The target is an ArsR family transcriptional regulator from Planctomycetota, possibly just one domain of the full protein. The site combines its N-terminal stretch with nearby helix, strand and loop residues, and the binder is a nanobody.

Target sequence: MSRLDALLVPELFRALSDETRLRLLACLAKCARSCSVSEIGECCDVDLSVVSRHLAILEAAGIVGLERQGRSRLYHVRFEHVSGALRGLADALDECASNGSGGCCAEGCCA

Starting nanobody: QVQLVESGGGLVQPGRSLRLSCAASGYDGIILVMAWYRQAPGKQRELVASISSLGTTKYADSVKGRFTISRDNGKNTVYLQMNSLKPEDTAVYYCNVIGLNYWGQGTQVTVSS

The predicted pose of the binder on its target:
Amino acid sequence: MSRLDALLVPELFRALSDETRLRLLACLAKCARSCSVSEIGECCDVDLSVVSRHLAILEAAGIVGLERQGRSRLYHVRFEHVSGALRGLADALDECASNGSGGCCAEGCCA
Amino acid sequence: QVQLVESGGGLVQPGRSLRLSCAASGYDGIILVMAWYRQAPGKQRELVASISSLGTTKYADSVKGRFTISRDNGKNTVYLQMNSLKPEDTAVYYCNVIGLNYWGQGTQVTVSS
Repeated sequence: MSRLDALLVPELFRALSDETRLRLLACLAKCARSCSVSEIGECCDVDLSVVSRHLAILEAAGIVGLERQGRSRLYHVRFEHVSGALRGLADALDECASNGSGGCCAEGCCA
Repeated sequence: QVQLVESGGGLVQPGRSLRLSCAASGYDGIILVMAWYRQAPGKQRELVASISSLGTTKYADSVKGRFTISRDNGKNTVYLQMNSLKPEDTAVYYCNVIGLNYWGQGTQVTVSS
């Protein structure tokens, strides 16, 4: 079993496969601060009625985190976790491409 | 800062069971993939099992059918149920957040008669 196998999970790709969620992510990443659902709806030009559902999907993939400040629930991008997961996936693919004499191809994917 | 603490290792006879636990702290939210690795003396660390935030599990062929990975609902704690243990399972077991380079001290599992 390889890191490629472990990182190819549906929740990562579902989170990144929706135009509205990509807009939300890009907006939140550029603001680089913690925001309430109301602020996200206003600042990112996304309908308030769907913001919470999209944030829940991003949260399940570890892309956003939730913190409480008083009575408010604030969301932020988890930059290290997102970049670490994406780099891990890219590195695993590169290992396969570099002639795969070990790693992911040794267990039968190239047999 | 993320901290990973493994526990539950020990010395057991072949054919017995152990349950490992790992608590991840200092992480504010759901971890996408948590995993167990193991390292036997003189060998490279190998990925044993992984579990995603929505419960997708994957196993190394050498443990499939004997080991079960699970995680606490909504918390960053991962478990490894190890049944039908063999001397070849003797190793230090580490949990890890895949994609991040955070490692604990591990927990020793020794399977010996």

Nothing here was measured: both the structures and the outcomes are computational predictions. Numbering is sequential along each chain, not by an antibody scheme. Every edit was made in the nanobody, and each mutant was compared with the current lead, initially the starting design.

Lys58Arg + Ile98Phe ranked far lower. In CDR2, Lys58 had hydrogen-bonded to the backbone of target Asp5 and Leu8, while Ile98 in CDR3 rested against target Leu7. The mutant could not be placed reliably on the target. Either bulkier side chain may have fitted poorly.

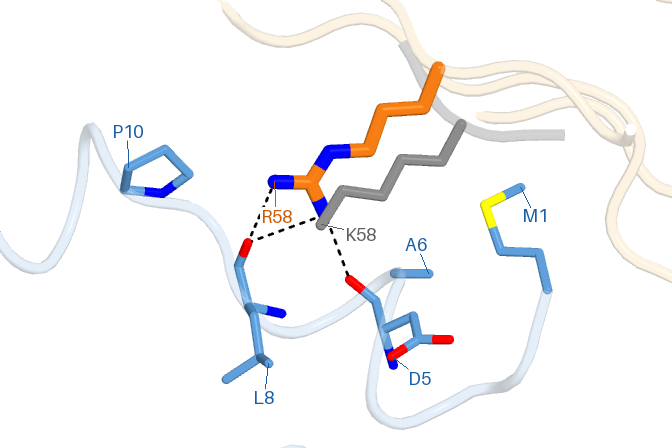
Lys58Arg near target Asp5 and Leu8, with the old side chain in gray, the new one in orange and target residues in blue. These views use one predicted model apiece and draw its polar contacts as dashes; only those that persist from model to model count as bonds in the text.

Gly29Arg + Ser53Arg + Tyr59His was predicted to destabilize the complex greatly. Ser53 in CDR2 had hydrogen-bonded to target Glu11 and the Ala60 backbone, whereas Gly29 and Tyr59 only grazed target Arg78 and Met1, respectively. No dependable arrangement emerged. Ser53 had the most contacts to lose, making its replacement a plausible suspect.

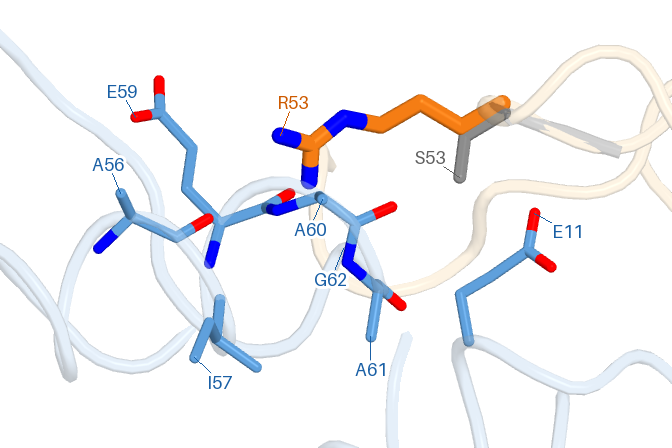
Ser53Arg, laid onto the earlier design's pose, near target Glu11, Ala60 and Ala61.

Ser53His alone underperformed badly in silico, leaving the binding mode unresolved. Serine's small hydroxyl had hydrogen-bonded at close range between target Glu11 and Ala60, where a ring probably lacked room.

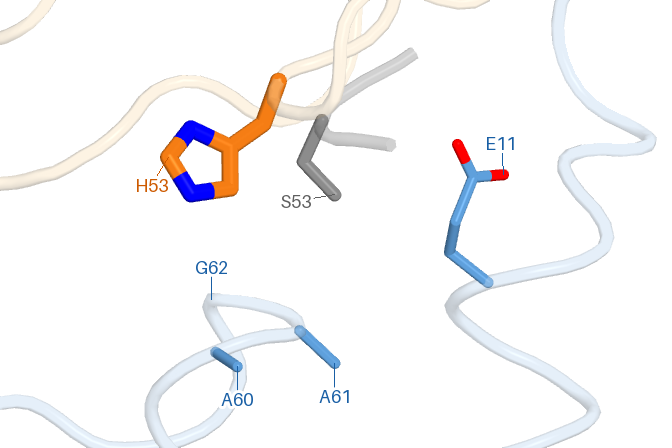
Ser53His beside target Glu11, Ala60 and Ala61.

With Gly29Arg + Leu32Ile + Gly99Phe, the modelled interface deteriorated sharply. Leu32 in CDR1 had nestled among target Val9, Glu11, Leu12 and Ala61, and Gly99 in CDR3 had skimmed target Gly84 and Ala85. Altered branching or the loss of two flexible glycines could have disturbed the loops, but the model was too uncertain to tell.

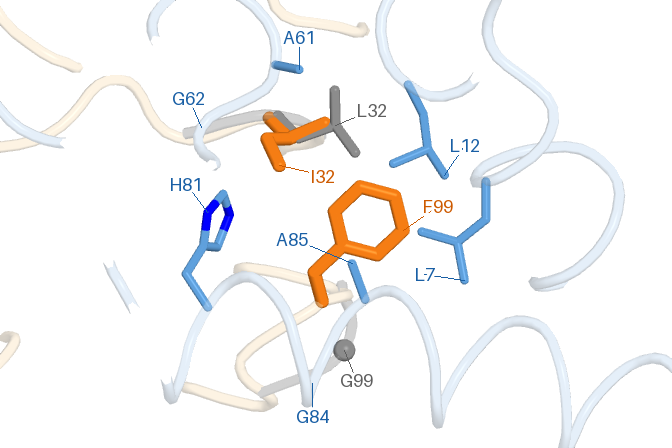
Leu32Ile + Gly99Phe, laid onto the earlier design's pose, near target Leu12, Ala61, Gly84 and Ala85.

Leu32Tyr by itself ranked far below the current lead, with no trustworthy placement. Leucine had occupied a largely nonpolar patch while its backbone hydrogen-bonded to target His81. Tyrosine was probably too long or too polar for that spot.

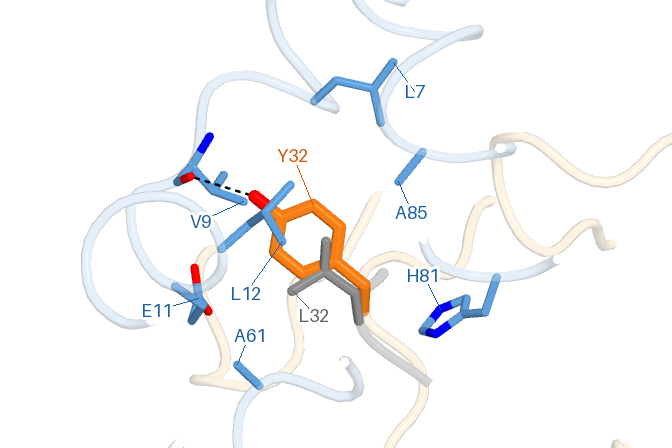
Leu32Tyr among target Val9, Leu12, Ala61 and His81.

Ile30Thr + Ile31Val + Gly99Arg underperformed heavily in silico. In CDR1, the Ile30 backbone had hydrogen-bonded to target Arg78, and Ile31 had only brushed target Arg78 and His81. The mutant had no clear binding geometry, and those earlier contacts do not explain so large a drop.

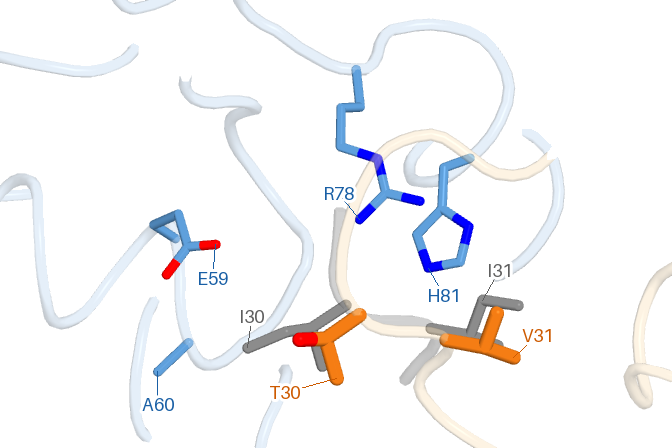
Ile30Thr + Ile31Val near target Ala60, Arg78 and His81.

For Ile31Tyr + Gly99Pro + Tyr102His, the prediction was a strongly destabilized complex. Tyr102 in CDR3 had lain against target Glu80 and hydrogen-bonded to it. A shorter histidine might miss that partner, and proline might distort the loop, but there was no reliable structure to check either idea against.

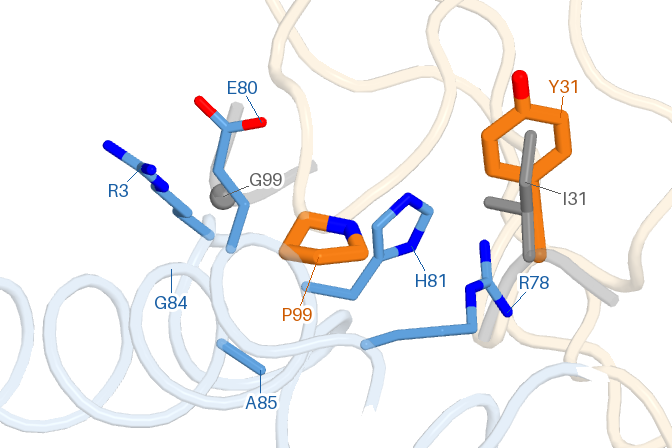
Gly99Pro + Ile31Tyr near target Arg78, His81 and Gly84.

Lys58Trp made the modelled interface deteriorate severely, and the nanobody's position became uncertain. Lysine's flexible chain and amino group suit the backbone carbonyls of target Asp5 and Leu8. A rigid indole presumably could not bridge both.

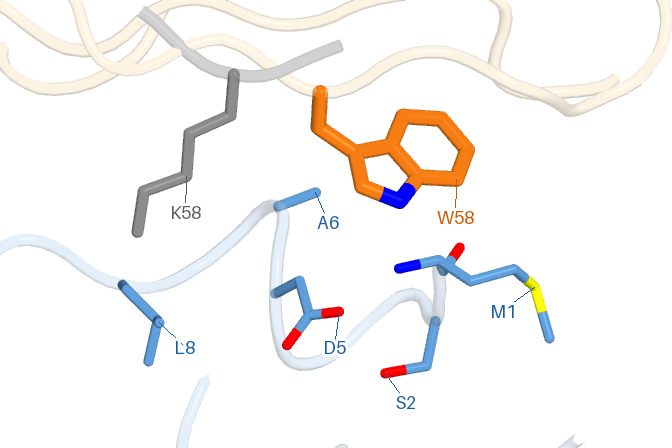
Lys58Trp beside target Asp5, Ala6 and Leu8.

Ser52Ala + Tyr59Leu + Ile98Leu ranked higher and became the current lead. Ala52 in CDR2 gave up serine's hydrogen bond to target Glu11 but sat against that residue and Val9. Leu98 reached target Ala6 as well as Leu7, while Leu59 stayed peripheral.

The neighbours shifted too. Ser53 gained contact with target Ala61, including a hydrogen bond to its backbone, and Leu54 met target Ala60. Meanwhile, Leu32 lost its contact with target Val9 and its bond to His81, and Val33 loosened from target Ala6. Better nonpolar fit may have outweighed these losses, though no single edit can take the credit.

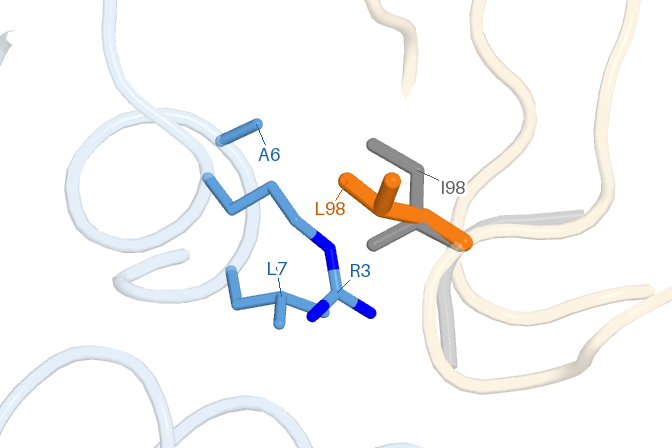
Ile98Leu near target Arg3, Ala6 and Leu7.

Leu32Tyr + Ala52Asn + Leu100Met ranked far lower than this new lead and gave no credible complex. All three replaced residues had made close contacts: Leu32 with target Leu12, Ala52 with target Val9 and Glu11, and Leu100 in CDR3 with target Glu80 and His81. Leu32Tyr had already fared poorly alone and may have been enough here.

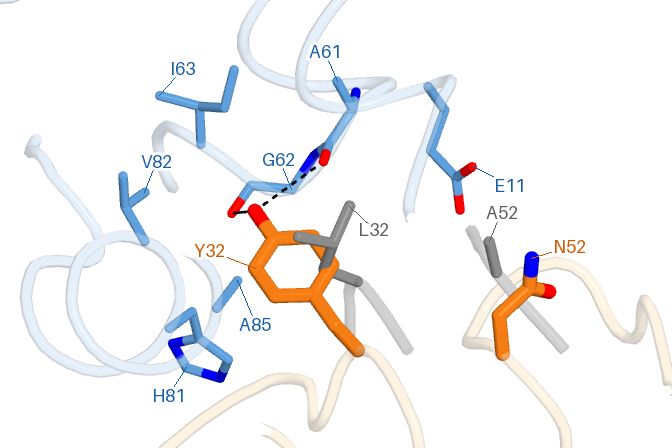
Leu32Tyr + Ala52Asn near target Glu11, Ala61 and His81.

Thr56Phe + Lys58His was predicted to destabilize the complex markedly, with no settled orientation. Thr56 in CDR2 had leaned on target Pro10 and hydrogen-bonded to Glu11 through both backbone and side chain. Phenylalanine lacks that hydroxyl, and histidine probably lacked lysine's reach to the target backbone.

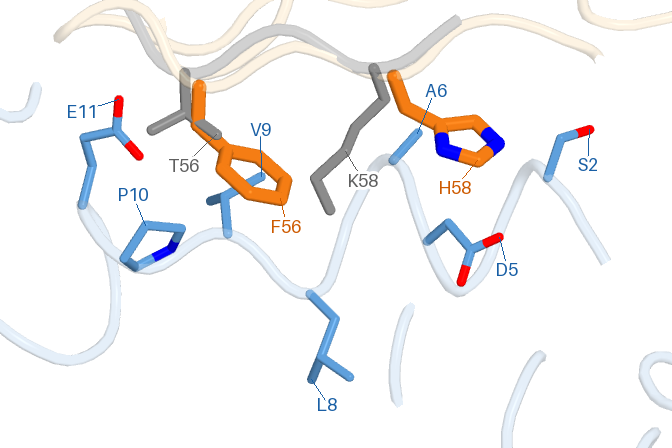
Thr56Phe + Lys58His near target Asp5, Leu8, Pro10 and Glu11.

With Val33Ile + Thr57Ala, the modelled interface improved, and both edits were carried forward. Val33 in CDR1 had been making only glancing contact, whereas Ile33 settled against target Leu7 and Val9. Framework Leu47 also gained contact with target Arg3. Position 57 had no persistent partner before or after. Isoleucine's extra carbon plausibly filled a hydrophobic gap, although that edit was not tried alone.

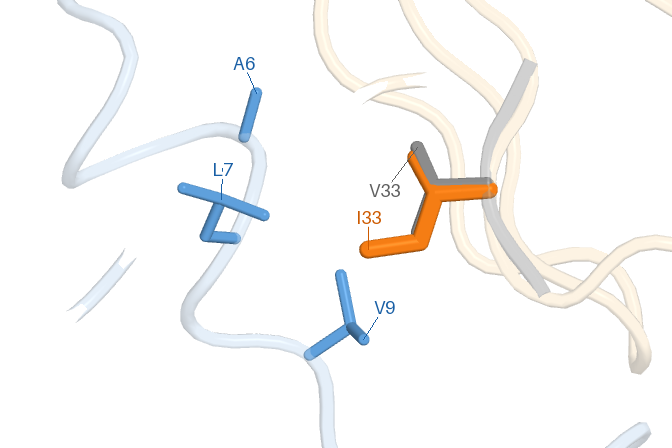
Val33Ile beside target Ala6, Leu7 and Val9.

Tyr27Phe + Ser50Arg + Thr56Leu underperformed by a wide margin in silico. Phe27 in CDR1 stayed against target His81 but lost tyrosine's contact and hydrogen bond with Arg78. Leu56 kept its backbone bond to target Glu11 but lost the side-chain one, and Leu47 parted from target Arg3.

There were gains as well. Arg50 in CDR2, replacing a marginal serine, hydrogen-bonded to the backbone of target Ala6 and Leu8. Losing the hydroxyls at 27 and 56, or placing a charge beside nonpolar residues, may have cost more than the new bonds returned.

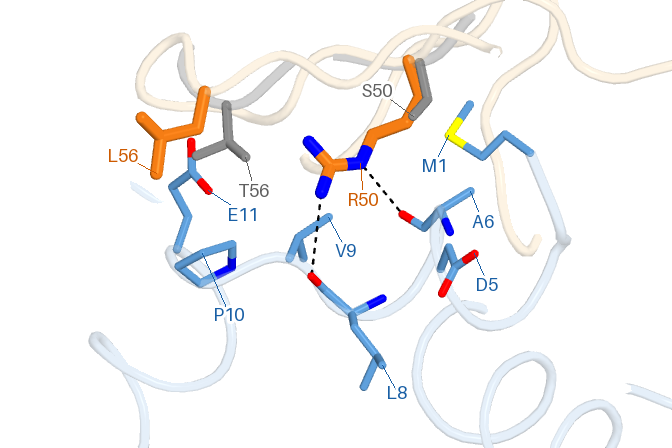
Thr56Leu + Ser50Arg near target Ala6, Leu8, Pro10 and Glu11.

Ser50Phe + Ser53Leu ranked much lower and could not be positioned with confidence. Ser50 had lightly touched target Met1 and Ala6, while Ser53 had hydrogen-bonded to the backbone of target Ala61. Like arginine and histidine earlier, leucine may have been too large for position 53, though the added phenyl ring could also have contributed.

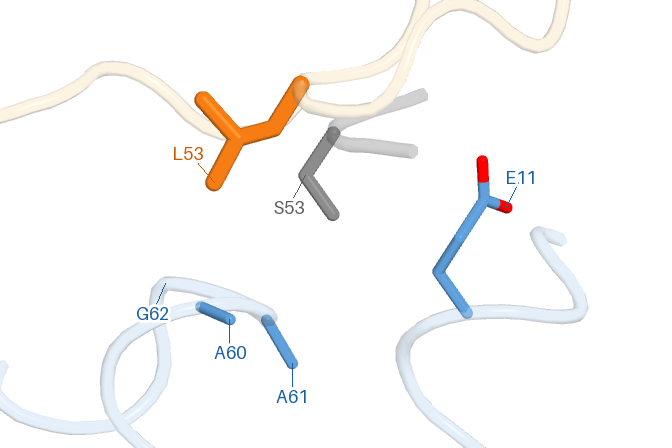
Ser53Leu beside target Glu11, Ala60 and Ala61.

Under Gly29Pro + Ser50Gly + Ala52Lys, the modelled interface deteriorated drastically, leaving no well-defined complex. Ala52 had fitted against target Val9 and Glu11, where lysine may have been too long despite its complementary charge. The proline and glycine could also have changed the local backbone shape.

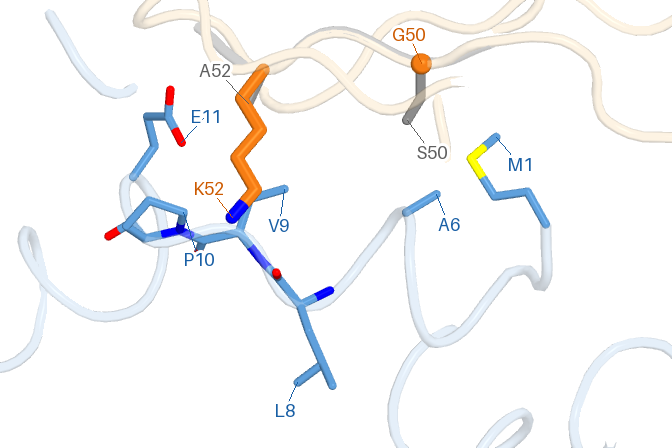
Ala52Lys + Ser50Gly, laid onto the earlier design's pose, near target Ala6, Val9 and Glu11.

Tyr27Arg + Leu98Phe ranked lower. Arg27 left target Arg78 and His81 for a salt bridge with target Glu67, perhaps repelled by the other arginine. Phe98 kept target Ala6 and Leu7 and added Arg3, which Leu47 lost. The new contacts apparently did not make up for those surrendered.

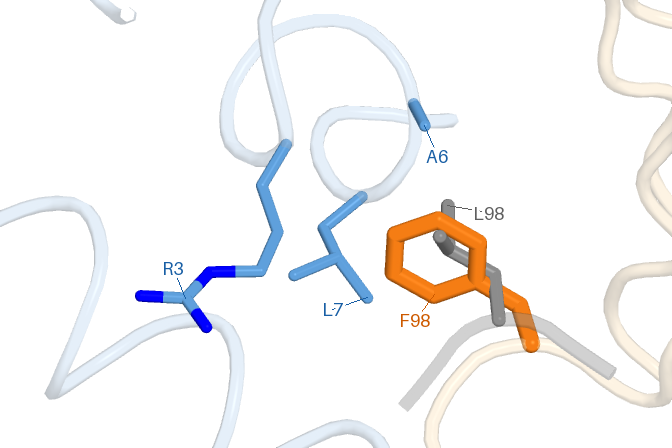
Leu98Phe near target Arg3, Ala6 and Leu7.

Tyr27Asp was predicted to stabilize the complex and was kept. Tyrosine had rested against target Arg78 and His81, hydrogen-bonding to the former. Aspartate instead formed a salt bridge with Arg78 and a hydrogen bond to His81, and the Ile30 backbone regained its bond to target Arg78. Charge pairing likely outweighed both the lost ring and the renewed proximity of binder Asp28 to the similarly charged target Glu67.

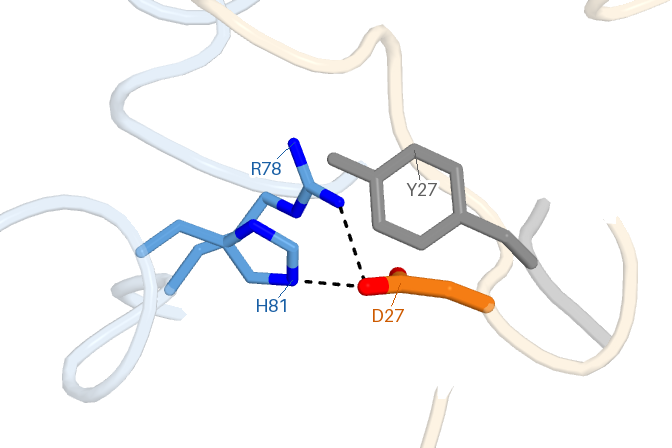
Tyr27Asp beside target Arg78 and His81.

That mutant was the best design overall. It carried Tyr27Asp + Val33Ile + Ser52Ala + Thr57Ala + Tyr59Leu + Ile98Leu, ranked far above the start and had a confidently predicted interface.

Final nanobody: QVQLVESGGGLVQPGRSLRLSCAASGDDGIILIMAWYRQAPGKQRELVASIASLGTAKLADSVKGRFTISRDNGKNTVYLQMNSLKPEDTAVYYCNVLGLNYWGQGTQVTVSS

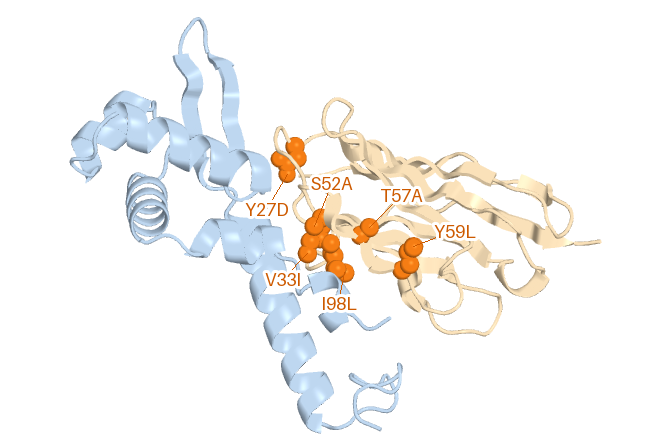
The whole final complex, with the target in pale blue, the binder in pale orange and side chains that differ from the start as orange spheres.

For this target, the predictions favor aliphatic side chains against its Ala6, Leu7, Val9 and Leu12, supplied by binder Leu32, Ile33, Ala52 and Leu98. Around that patch they favor well-matched polar groups: Asp27 for target Arg78 and His81, a small Ser53 for the target Ala61 backbone, and Lys58 for the backbone of target Asp5 and Leu8. Target Glu11 is held by the Thr56 hydroxyl and the binder backbone from 54 to 56, while Leu100 and Tyr102 cover the area around target Glu80.

The clearest things to avoid, each tested alone, are tyrosine at binder position 32, histidine at 53 and tryptophan at 58. Bulky residues at 50, 52 and 56, phenylalanine at 98 and replacements for Gly29 or Gly99 were disfavored only in combinations, so the case against them is weaker.